Side-chain swaps in a minibinder against a cupredoxin

The target, a cupredoxin family copper-binding protein from Alphaproteobacteria: MPASLPPQRHRAGRRAAPLLALLFILAGGPEARSADPVVVHIDNFTFGPDTITVAPGTAVTWINGDDIPHTVVAKDRLFRSKALDTEDRYTFVFTQPGKYPYFCSLHPHMTGTVVVTGPAG

The starting design, a 92-residue minibinder: QLTPKEETALELMRDLQKFLIKRKAGGGGGLSKKERKKMGRIIKTLKQLRPDFKKEKKKLEKEKNKSDEQKERIKRLEILIKMIEILLKAAQ

In silico complex, binder last:
Amino acid sequence: MPASLPPQRHRAGRRAAPLLALLFILAGGPEARSADPVVVHIDNFTFGPDTITVAPGTAVTWINGDDIPHTVVAKDRLFRSKALDTEDRYTFVFTQPGKYPYFCSLHPHMTGTVVVTGPAG
Amino acid sequence: QLTPKEETALELMRDLQKFLIKRKAGGGGGLSKKERKKMGRIIKTLKQLRPDFKKEKKKLEKEKNKSDEQKERIKRLEILIKMIEILLKAAQ
Repeated sequence: MPASLPPQRHRAGRRAAPLLALLFILAGGPEARSADPVVVHIDNFTFGPDTITVAPGTAVTWINGDDIPHTVVAKDRLFRSKALDTEDRYTFVFTQPGKYPYFCSLHPHMTGTVVVTGPAG
Repeated sequence: QLTPKEETALELMRDLQKFLIKRKAGGGGGLSKKERKKMGRIIKTLKQLRPDFKKEKKKLEKEKNKSDEQKERIKRLEILIKMIEILLKAAQ
């Protein structure tokens, strides 16, 4: 079978593709970093669930479903959201084991707790 | 020194002031539907915070042998109440 391949390949321009693929590989994937987010809904002046237990490294996201602003404020001031309007979100990543009670600064009887349990050492 | 409720109230007042300025500059069409709804929710919240701050101020005023920090907080609450009243009148 005679092979009549020209010496000039436009596939030589594909050499830049391996460099681009190399750059993507070096960039790494962010999904390998942390646990999937856990969501706390703010509805009817209530954090739901009002108590959650998560592993260190978990991102917790609060979503305000009420038609009034709310906040998420740690009792120890470790984290503090801005006023969250309807559908606004606030995310905090918990890295240290412990109990983190929090409340809405506008409605202080609205309370919740994030419990962070360490992995087995 | 500021309580978390006082800090949040100041944030909401700044946001309302920004909306009021934008509304005035736009000749009545300066705010989007989303912005008007957000402004309305802020107004509703400030209307509730005013009596809350008045109750707290009155409670502190009745305390015997107030600390300097309590006296300063009474002054802050008076200012916050007046600022809310001014902004709510401007929002009408």

The site on the target is mostly loops. It offers nonpolar surface at Ile68, Pro69, Val73, Leu106, Pro108 and the strand residue Phe103, positive charge at Arg77, Arg80 and Lys82, and negative charge at Asp67 and Asp85. The binder meets it with two helices, the first contributing residues 4, 5, 7, 8, 11 and 12, and the second 38, 41, 45 and 49.

All structures and binding effects described here are computed predictions, not laboratory measurements. Every swap is in the binder, and each mutant is built on and compared with the incumbent, the best design up to that point.

Mutant 1. Lys5Leu/Thr45Ser/Leu49Pro changes one residue that rests on the target's Pro108 and two that rest on its Leu106. The modelled interface deteriorates sharply. Leu5 now lies against Leu106, Ser45 shifts to Pro69, and Pro49 only grazes Leu106. Proline lacks the backbone NH that a helix needs, making it a plausible culprit, though the three swaps cannot be separated.

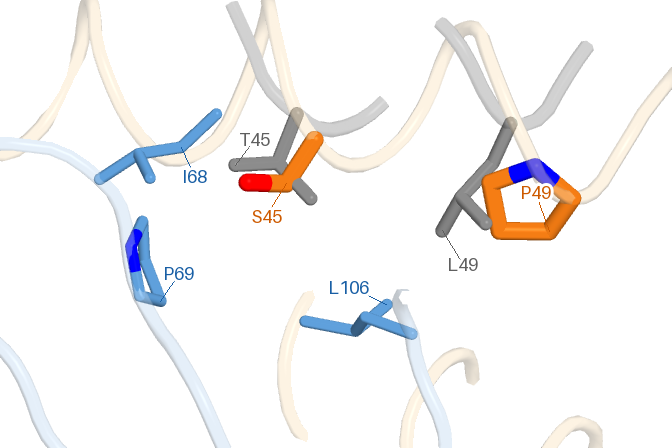
Thr45Ser/Leu49Pro beside the target's Ile68, Pro69 and Leu106, with old side chains gray, new ones orange and target residues blue. Here and below, any dashes link polar atoms that lie close in one sampled model; the description keeps to bonds found in a majority of the models.

Mutant 2. Glu7Pro/Glu11Lys replaces two acids in helix 1. Glu7 forms salt bridges with the target's Arg77 and Arg80, while Glu11 lies against Lys82 and hydrogen-bonds to the Ala83 backbone. Predicted affinity is much lower. The binder docks differently, and neither new residue keeps a stable contact, probably because this positive patch has lost its negative partners.

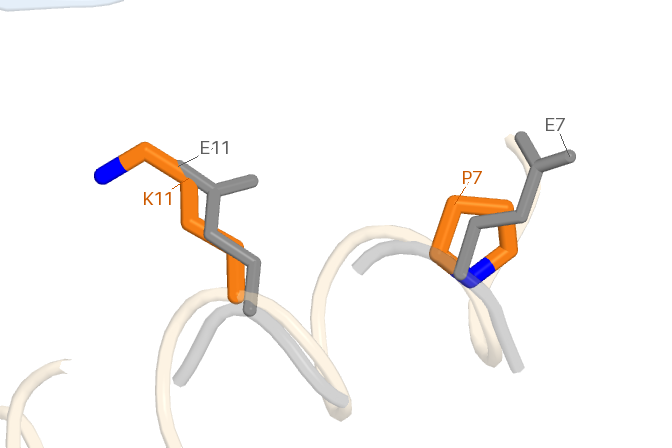
Glu7Pro/Glu11Lys, with the old binder laid onto the new pose and no target residue near enough to draw.

Mutant 3. In Leu2Gly/Pro4Leu/Arg41Tyr, the outgoing Leu2 brushes the target's Arg77, Pro4 sits on Val73 and Phe103, and Arg41 pairs with Asp67 and Asp85 and hydrogen-bonds to Thr86. The mutant is far inferior by the score. The model cannot place it reliably, perhaps in part because neutral tyrosine cannot replace those salt bridges.

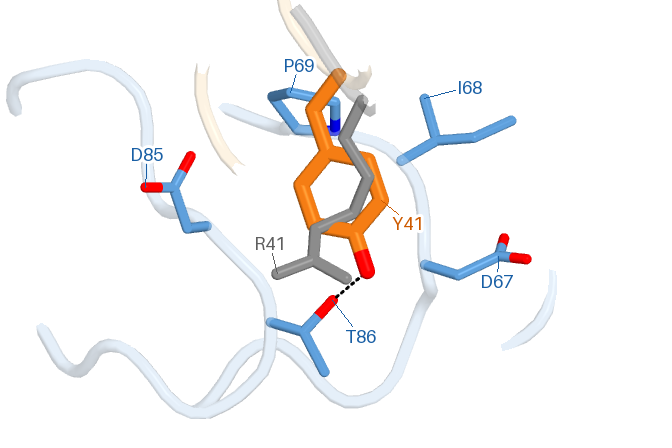
Arg41Tyr near the target's Asp67, Asp85 and Thr86.

Mutant 4. Arg41Leu/Thr45Lys alters helix 2 where it meets the target's two aspartates and Leu106. This is predicted to weaken binding greatly, and no dependable pose emerges. Positive charge moved one turn along the helix appears to be no substitute, possibly because it now faces nonpolar surface.

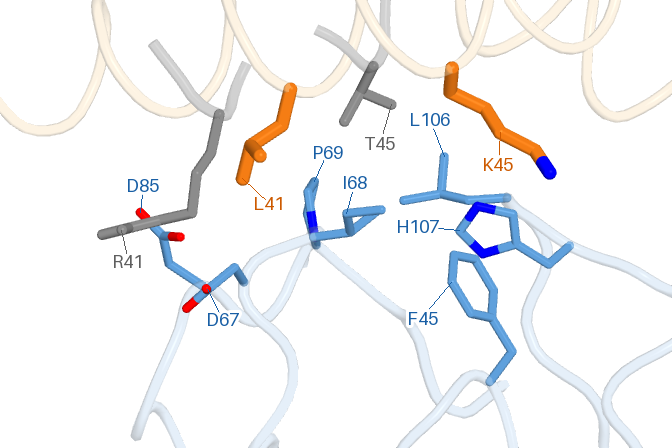
Arg41Leu/Thr45Lys with the target's Asp67, Asp85 and Leu106.

Mutant 5. Glu11Arg/Lys38Asp reverses two charges, one beside the target's Lys82 and Ala83, the other against its Asp85. The modelled interface deteriorates badly, leaving the binder's placement uncertain. Each swap would bring like charges together, so repulsion is a reasonable explanation.

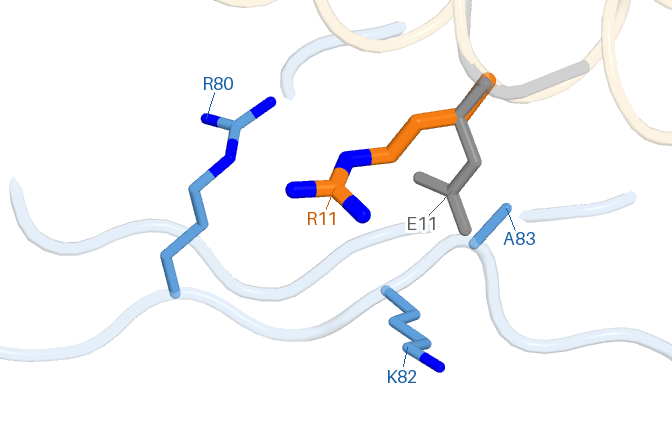
Glu11Arg laid onto the earlier pose, by the target's Arg80, Lys82 and Ala83.

Mutant 6. Lys5Gln/Glu11Asn puts neutral amides at the contacts with the target's Pro108 and its Lys82 and Ala83. Predicted affinity falls a long way. Gln5 moves to Ser105 and Asn11 makes no lasting contact, while the binder's Lys38 leaves Asp85 and its Lys44 reaches Ile68. Asparagine may lack both the reach and the charge that position 11 needs.

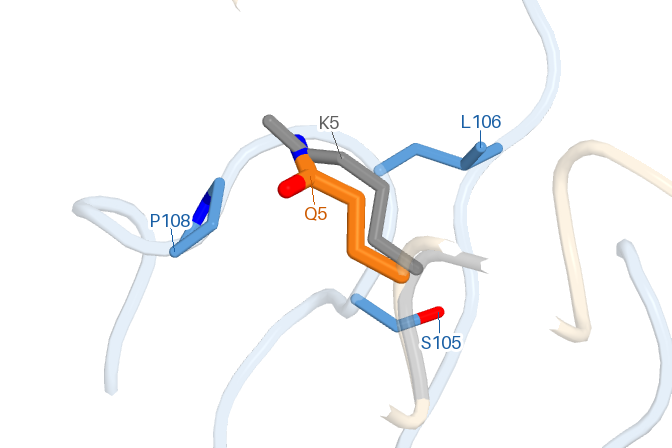
Lys5Gln with the target's Ser105, Leu106 and Pro108.

Mutant 7. Leu2Phe/Pro4Asp/Asn65Asp changes the light touch on the target's Arg77, the proline on Val73 and Phe103, and a loop residue with no regular target contact. By the score it is markedly inferior. Asp4 keeps proline's neighbours and adds salt bridges to Arg77 and Arg80, while Phe2 and Asp65 hold nothing. However, the binder's Glu11 and Arg41 lose their hydrogen bonds to Ala83 and Thr86, and Arg41 no longer packs against Asp85. The local gain may come at the expense of fit elsewhere.

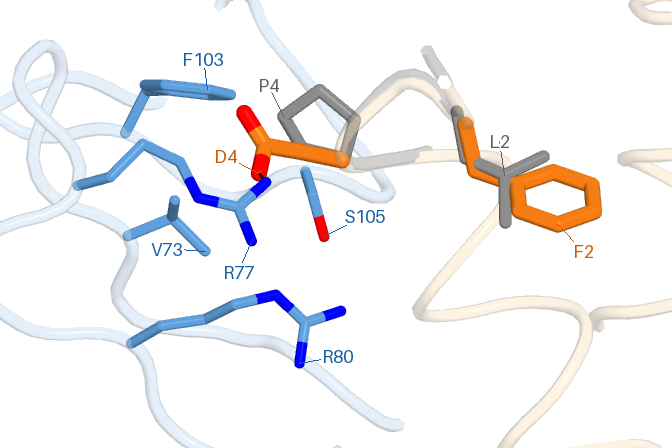
Leu2Phe/Pro4Asp with the target's Val73, Arg77, Arg80 and Phe103.

Mutant 8. Glu11Thr/Thr45Met/Leu49Gln replaces the partner of the target's Lys82 and Ala83 and both helix 2 residues on its Leu106. Binding is predicted to weaken severely, with no trustworthy pose. Threonine may be too short to reach the Ala83 backbone, and the other swaps could disturb packing around Leu106.

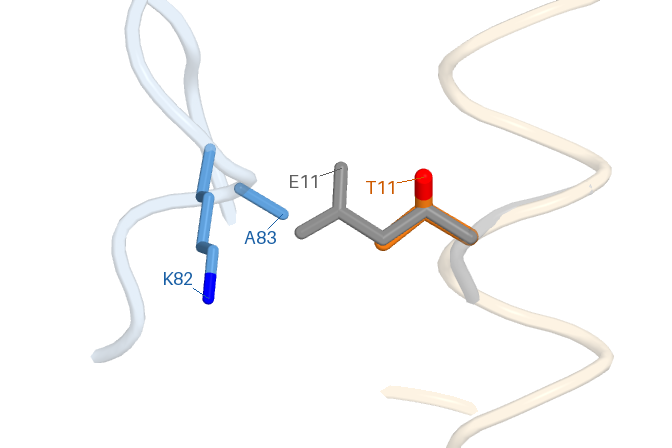
Glu11Thr laid onto the earlier pose, next to the target's Lys82 and Ala83.

Mutant 9. Lys5Met/Leu49Val changes the residue on the target's Pro108 and one of those on its Leu106. The modelled interface improves, and this mutant becomes the incumbent. Met5 keeps the Pro108 contact, while the shorter Val49 hardly reaches Leu106. Methionine offers a lysine-like reach without the charge, which may suit a proline ring, but neither swap is tested alone.

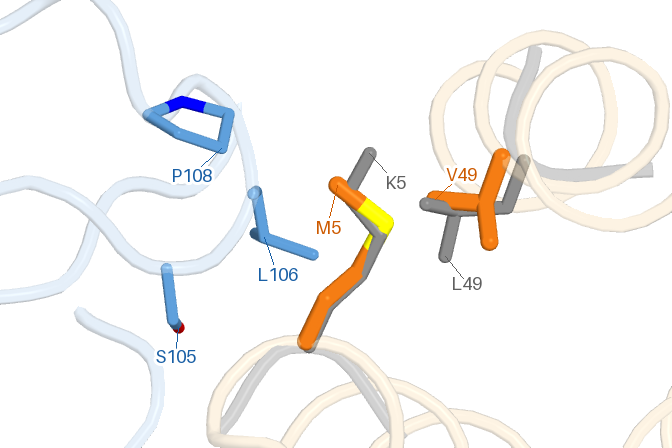
Lys5Met/Leu49Val with the target's Ser105, Leu106 and Pro108.

Mutant 10. Starting from the design with Met5 and Val49, Glu7Asp/Glu11Arg/Arg41Ser alters the partners of the target's Arg77 and Arg80, its Lys82 and Ala83, and its Asp67 and Asp85. Predicted affinity is far lower, and the docking is unresolved. Shortening one charged side chain, reversing another and removing a third probably leaves little to orient the binder.

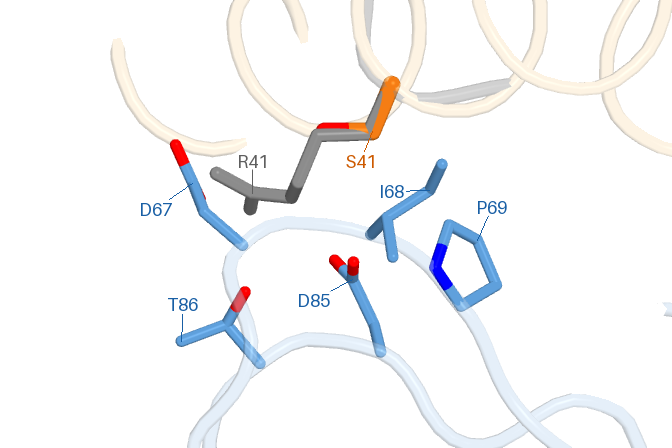
Arg41Ser laid onto the earlier pose, near the target's Asp67, Asp85 and Thr86.

Mutant 11. Glu7Asp/Leu12Pro/Arg41Val involves the salt bridges at both charged patches and a leucine lying on the target's Leu106. The result is greatly inferior by the score, without a credible pose. Proline could distort helix 1, and valine has no charge to offer the aspartates.

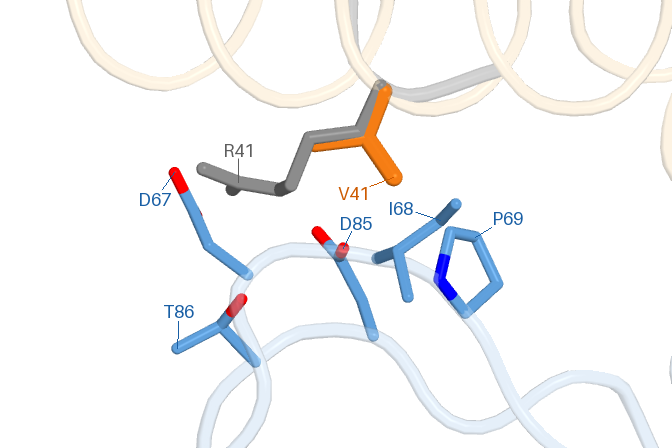
Arg41Val laid onto the earlier pose, facing the target's Asp67 and Asp85.

Mutant 12. Met5Asn/Arg41Leu/Thr45Trp replaces the residues on the target's Pro108, its aspartate pair and its Leu106. The modelled interface deteriorates steeply, and the binder finds no convincing position. Beyond the loss of arginine's charge, tryptophan may be too bulky for the space that threonine occupies.

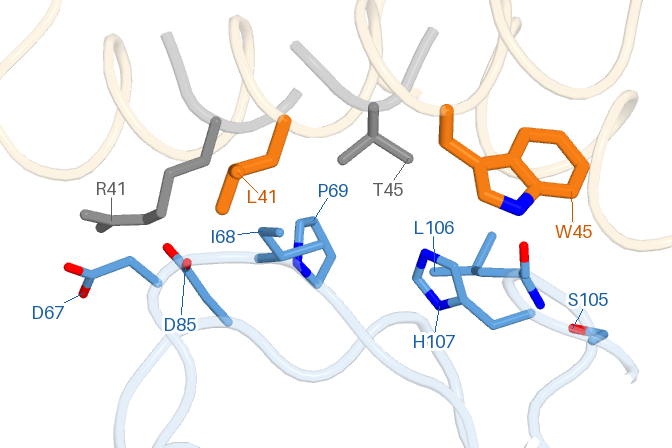
Arg41Leu/Thr45Trp among the target's Asp67, Pro69, Asp85 and Leu106.

Mutant 13. Glu11Arg/Arg41Asp/Thr45Phe reverses the charges facing the target's Lys82 and its aspartates, and puts a ring where threonine touches its Leu106. A large weakening of binding is predicted, with no settled pose. The binder's net charge is unchanged, which suggests that where the charges sit matters, although the added bulk may also contribute.

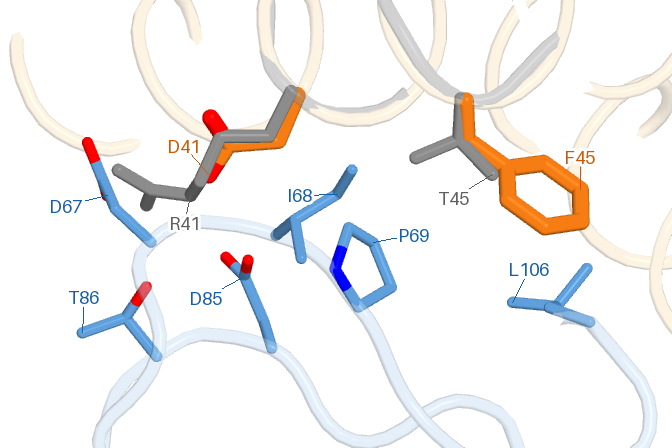
Arg41Asp/Thr45Phe laid onto the earlier pose, with the target's Asp67, Asp85 and Leu106.

Mutant 14. Glu7Asp/Glu11Arg/Leu12Phe is confined to helix 1, at its contacts with the target's two arginines, Lys82 and Ala83, and Leu106. Predicted affinity is drastically lower, and the model cannot dock the binder with confidence. Keeping the binder's Arg41 is apparently not enough. Glu11Arg is a suspect, as in mutants 5, 10 and 13, but it never appears alone.

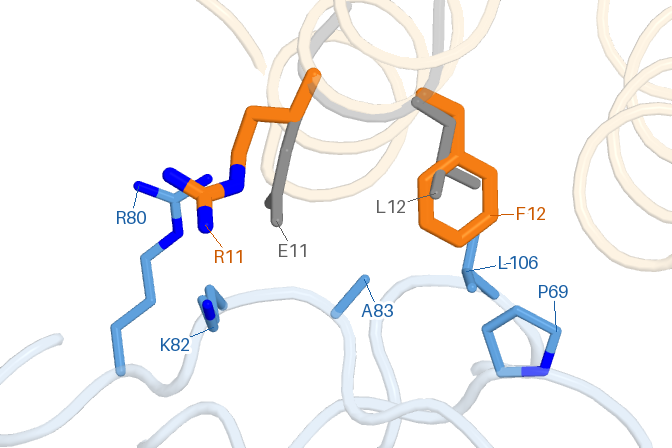
Glu11Arg/Leu12Phe laid onto the earlier pose, by the target's Arg80, Lys82, Ala83 and Leu106.

Mutant 15. Leu2Phe/Arg41Ile changes a loop residue whose backbone, in the incumbent, hydrogen-bonds to the target's Arg77, along with the arginine that bridges Asp67 and Asp85. The mutant scores as far inferior. Phe2 just skims Arg77, and Ile41 touches Asp85 without a salt bridge. The binder's Asp15 gains a salt bridge to Lys82, and its Lys44 reaches Pro69 and the Asp67 backbone. Yet its Pro4 leaves Val73 and Arg77, and its Glu7 loses Arg80, so the new contacts seem a poor trade.

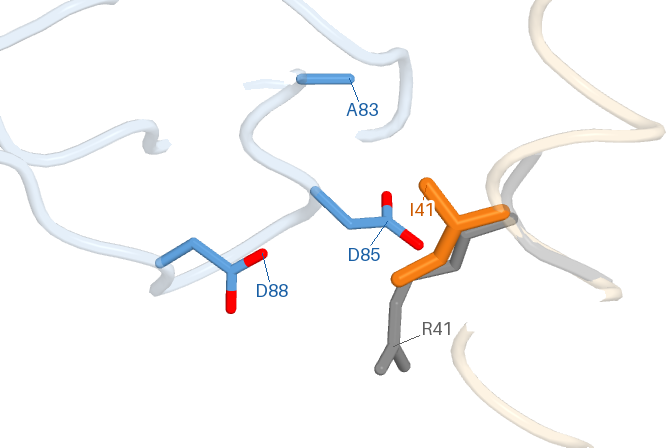
Arg41Ile near the target's Ala83, Asp85 and Asp88, with the old binder laid onto the new pose.

Mutant 16. Arg41Glu/Val49Ile puts an acid in place of the partner of the target's Asp67 and Asp85, and enlarges a residue at the fringe of its Leu106. The modelled interface deteriorates heavily and has no reliable pose. Since the second swap adds just one carbon, repulsion between glutamate and the aspartates is the likelier cause.

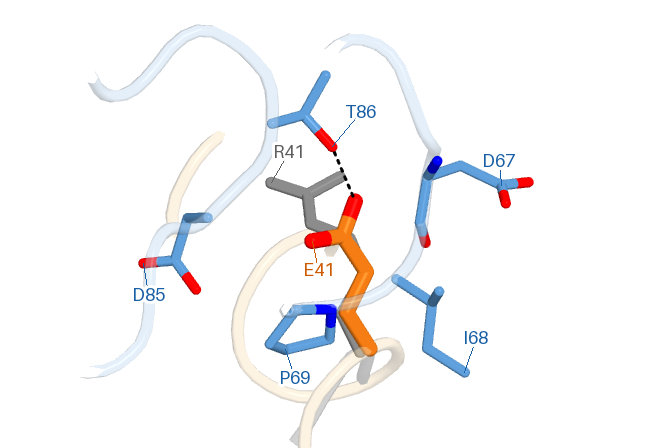
Arg41Glu with the target's Asp67, Asp85 and Thr86.

Mutant 17. Leu2Arg/Pro4Leu changes the residue hydrogen-bonded to the target's Arg77 and the proline nestled against Val73, Arg77 and Phe103. Binding is predicted to be much weaker. Arg2 scarcely meets Arg77, whereas Leu4 keeps proline's neighbours and adds Arg80. The binder's Gln48 gains a hydrogen bond to His107, but its Glu11 and Arg41 lose packing on Ala83 and Asp85. As in mutant 7, altering this end may unsettle distant contacts.

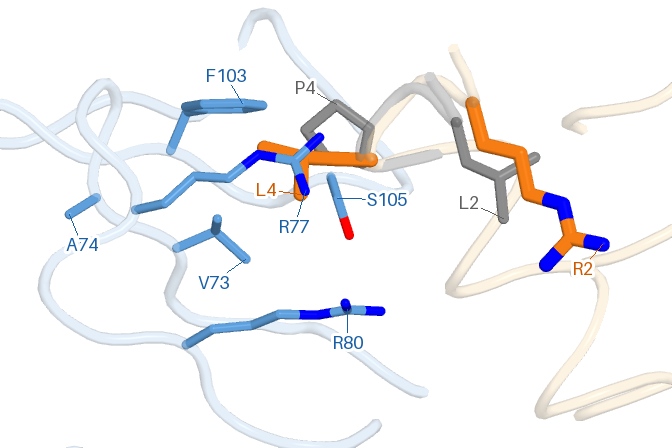
Leu2Arg/Pro4Leu with the target's Val73, Arg77, Arg80 and Phe103.

Mutant 18. Glu11Phe/Arg41Tyr/Thr45Ala puts aromatic rings opposite the target's Lys82 and Ala83 and its aspartate pair, and trims the threonine on its Leu106. Predicted affinity is lower by a wide margin, and the pose is undetermined. Losing both charged residues could account for this, so little can be concluded about the alanine.

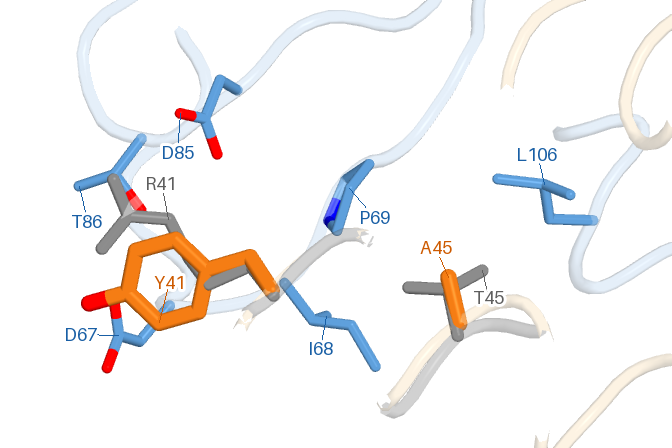
Arg41Tyr/Thr45Ala laid onto the earlier pose, with the target's Asp67, Pro69, Asp85 and Leu106.

Mutant 19. Ile21Thr/Ile43Val/Thr45Ala changes two helical residues with no consistent target contact, plus the threonine on the target's Leu106. It is superior by the score and becomes the incumbent. Thr21 and Val43 remain off the interface, while Ala45 settles on Ile68 and Pro69. The binder's Lys44 gains a salt bridge and a hydrogen bond with Asp67, the latter to its backbone, and Arg41 now packs against Thr86. A small nonpolar residue may let helix 2 seat more snugly, though the other two swaps could help indirectly.

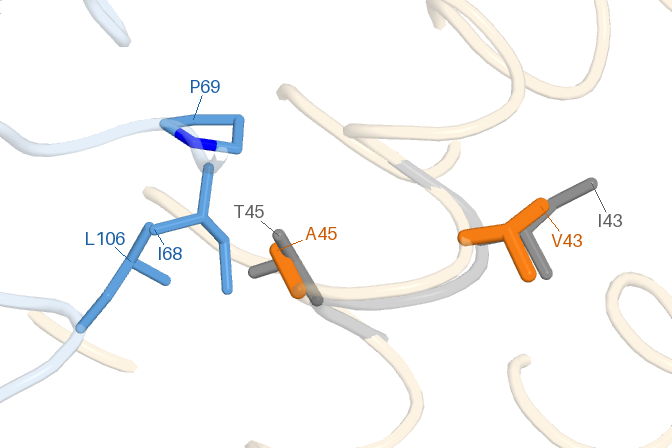
Ile43Val/Thr45Ala with the target's Ile68, Pro69 and Leu106.

The best design overall is mutant 19: QLTPMEETALELMRDLQKFLTKRKAGGGGGLSKKERKKMGRIVKALKQVRPDFKKEKKKLEKEKNKSDEQKERIKRLEILIKMIEILLKAAQ

It carries Lys5Met/Ile21Thr/Ile43Val/Thr45Ala/Leu49Val, has a confidently modelled interface, and is far superior to the start by the score.

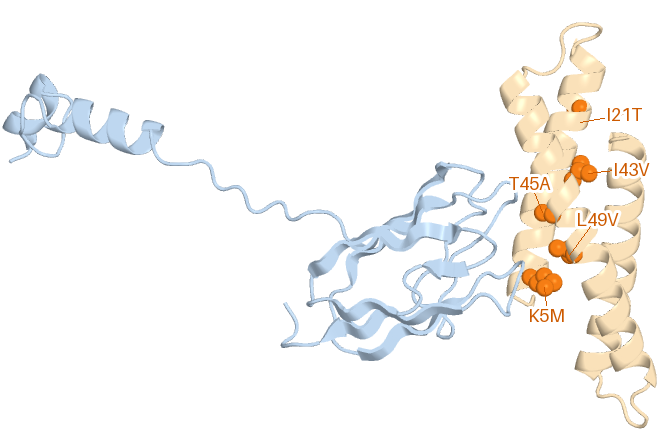
The final complex, with the target pale blue, the binder pale orange and side chains that differ from the start as orange spheres.

The predictions favor a binder that matches both charged patches on this target. On helix 1, that means Glu7 against the target's Arg77 and Arg80, and Glu11 reaching its Lys82 and the Ala83 backbone. On helix 2, it means long, positive side chains: Lys38 and Arg41 at the target's Asp85, with Arg41 also touching Asp67 and Thr86, and Lys44 paired with Asp67. Every mutant that replaces binder residue 7, 11 or 41 fares much worse, although always with other swaps alongside.

For the remaining surface, the predictions favor nonpolar side chains of modest size: Pro4 on the target's Val73 and Phe103, Met5 on Pro108, Leu12 on Leu106, and Ala45 on Ile68 and Pro69. The binder's Thr8 and Gln48 add hydrogen bonds to the target's Ser105 and His107, and a short valine is tolerated at binder position 49. The changes to avoid, on this computed evidence, are reversed or neutralized charges at the two patches, prolines within the contacting helices, bulky residues at binder position 45, and swaps at positions 2 and 4, where added local contacts come with losses elsewhere.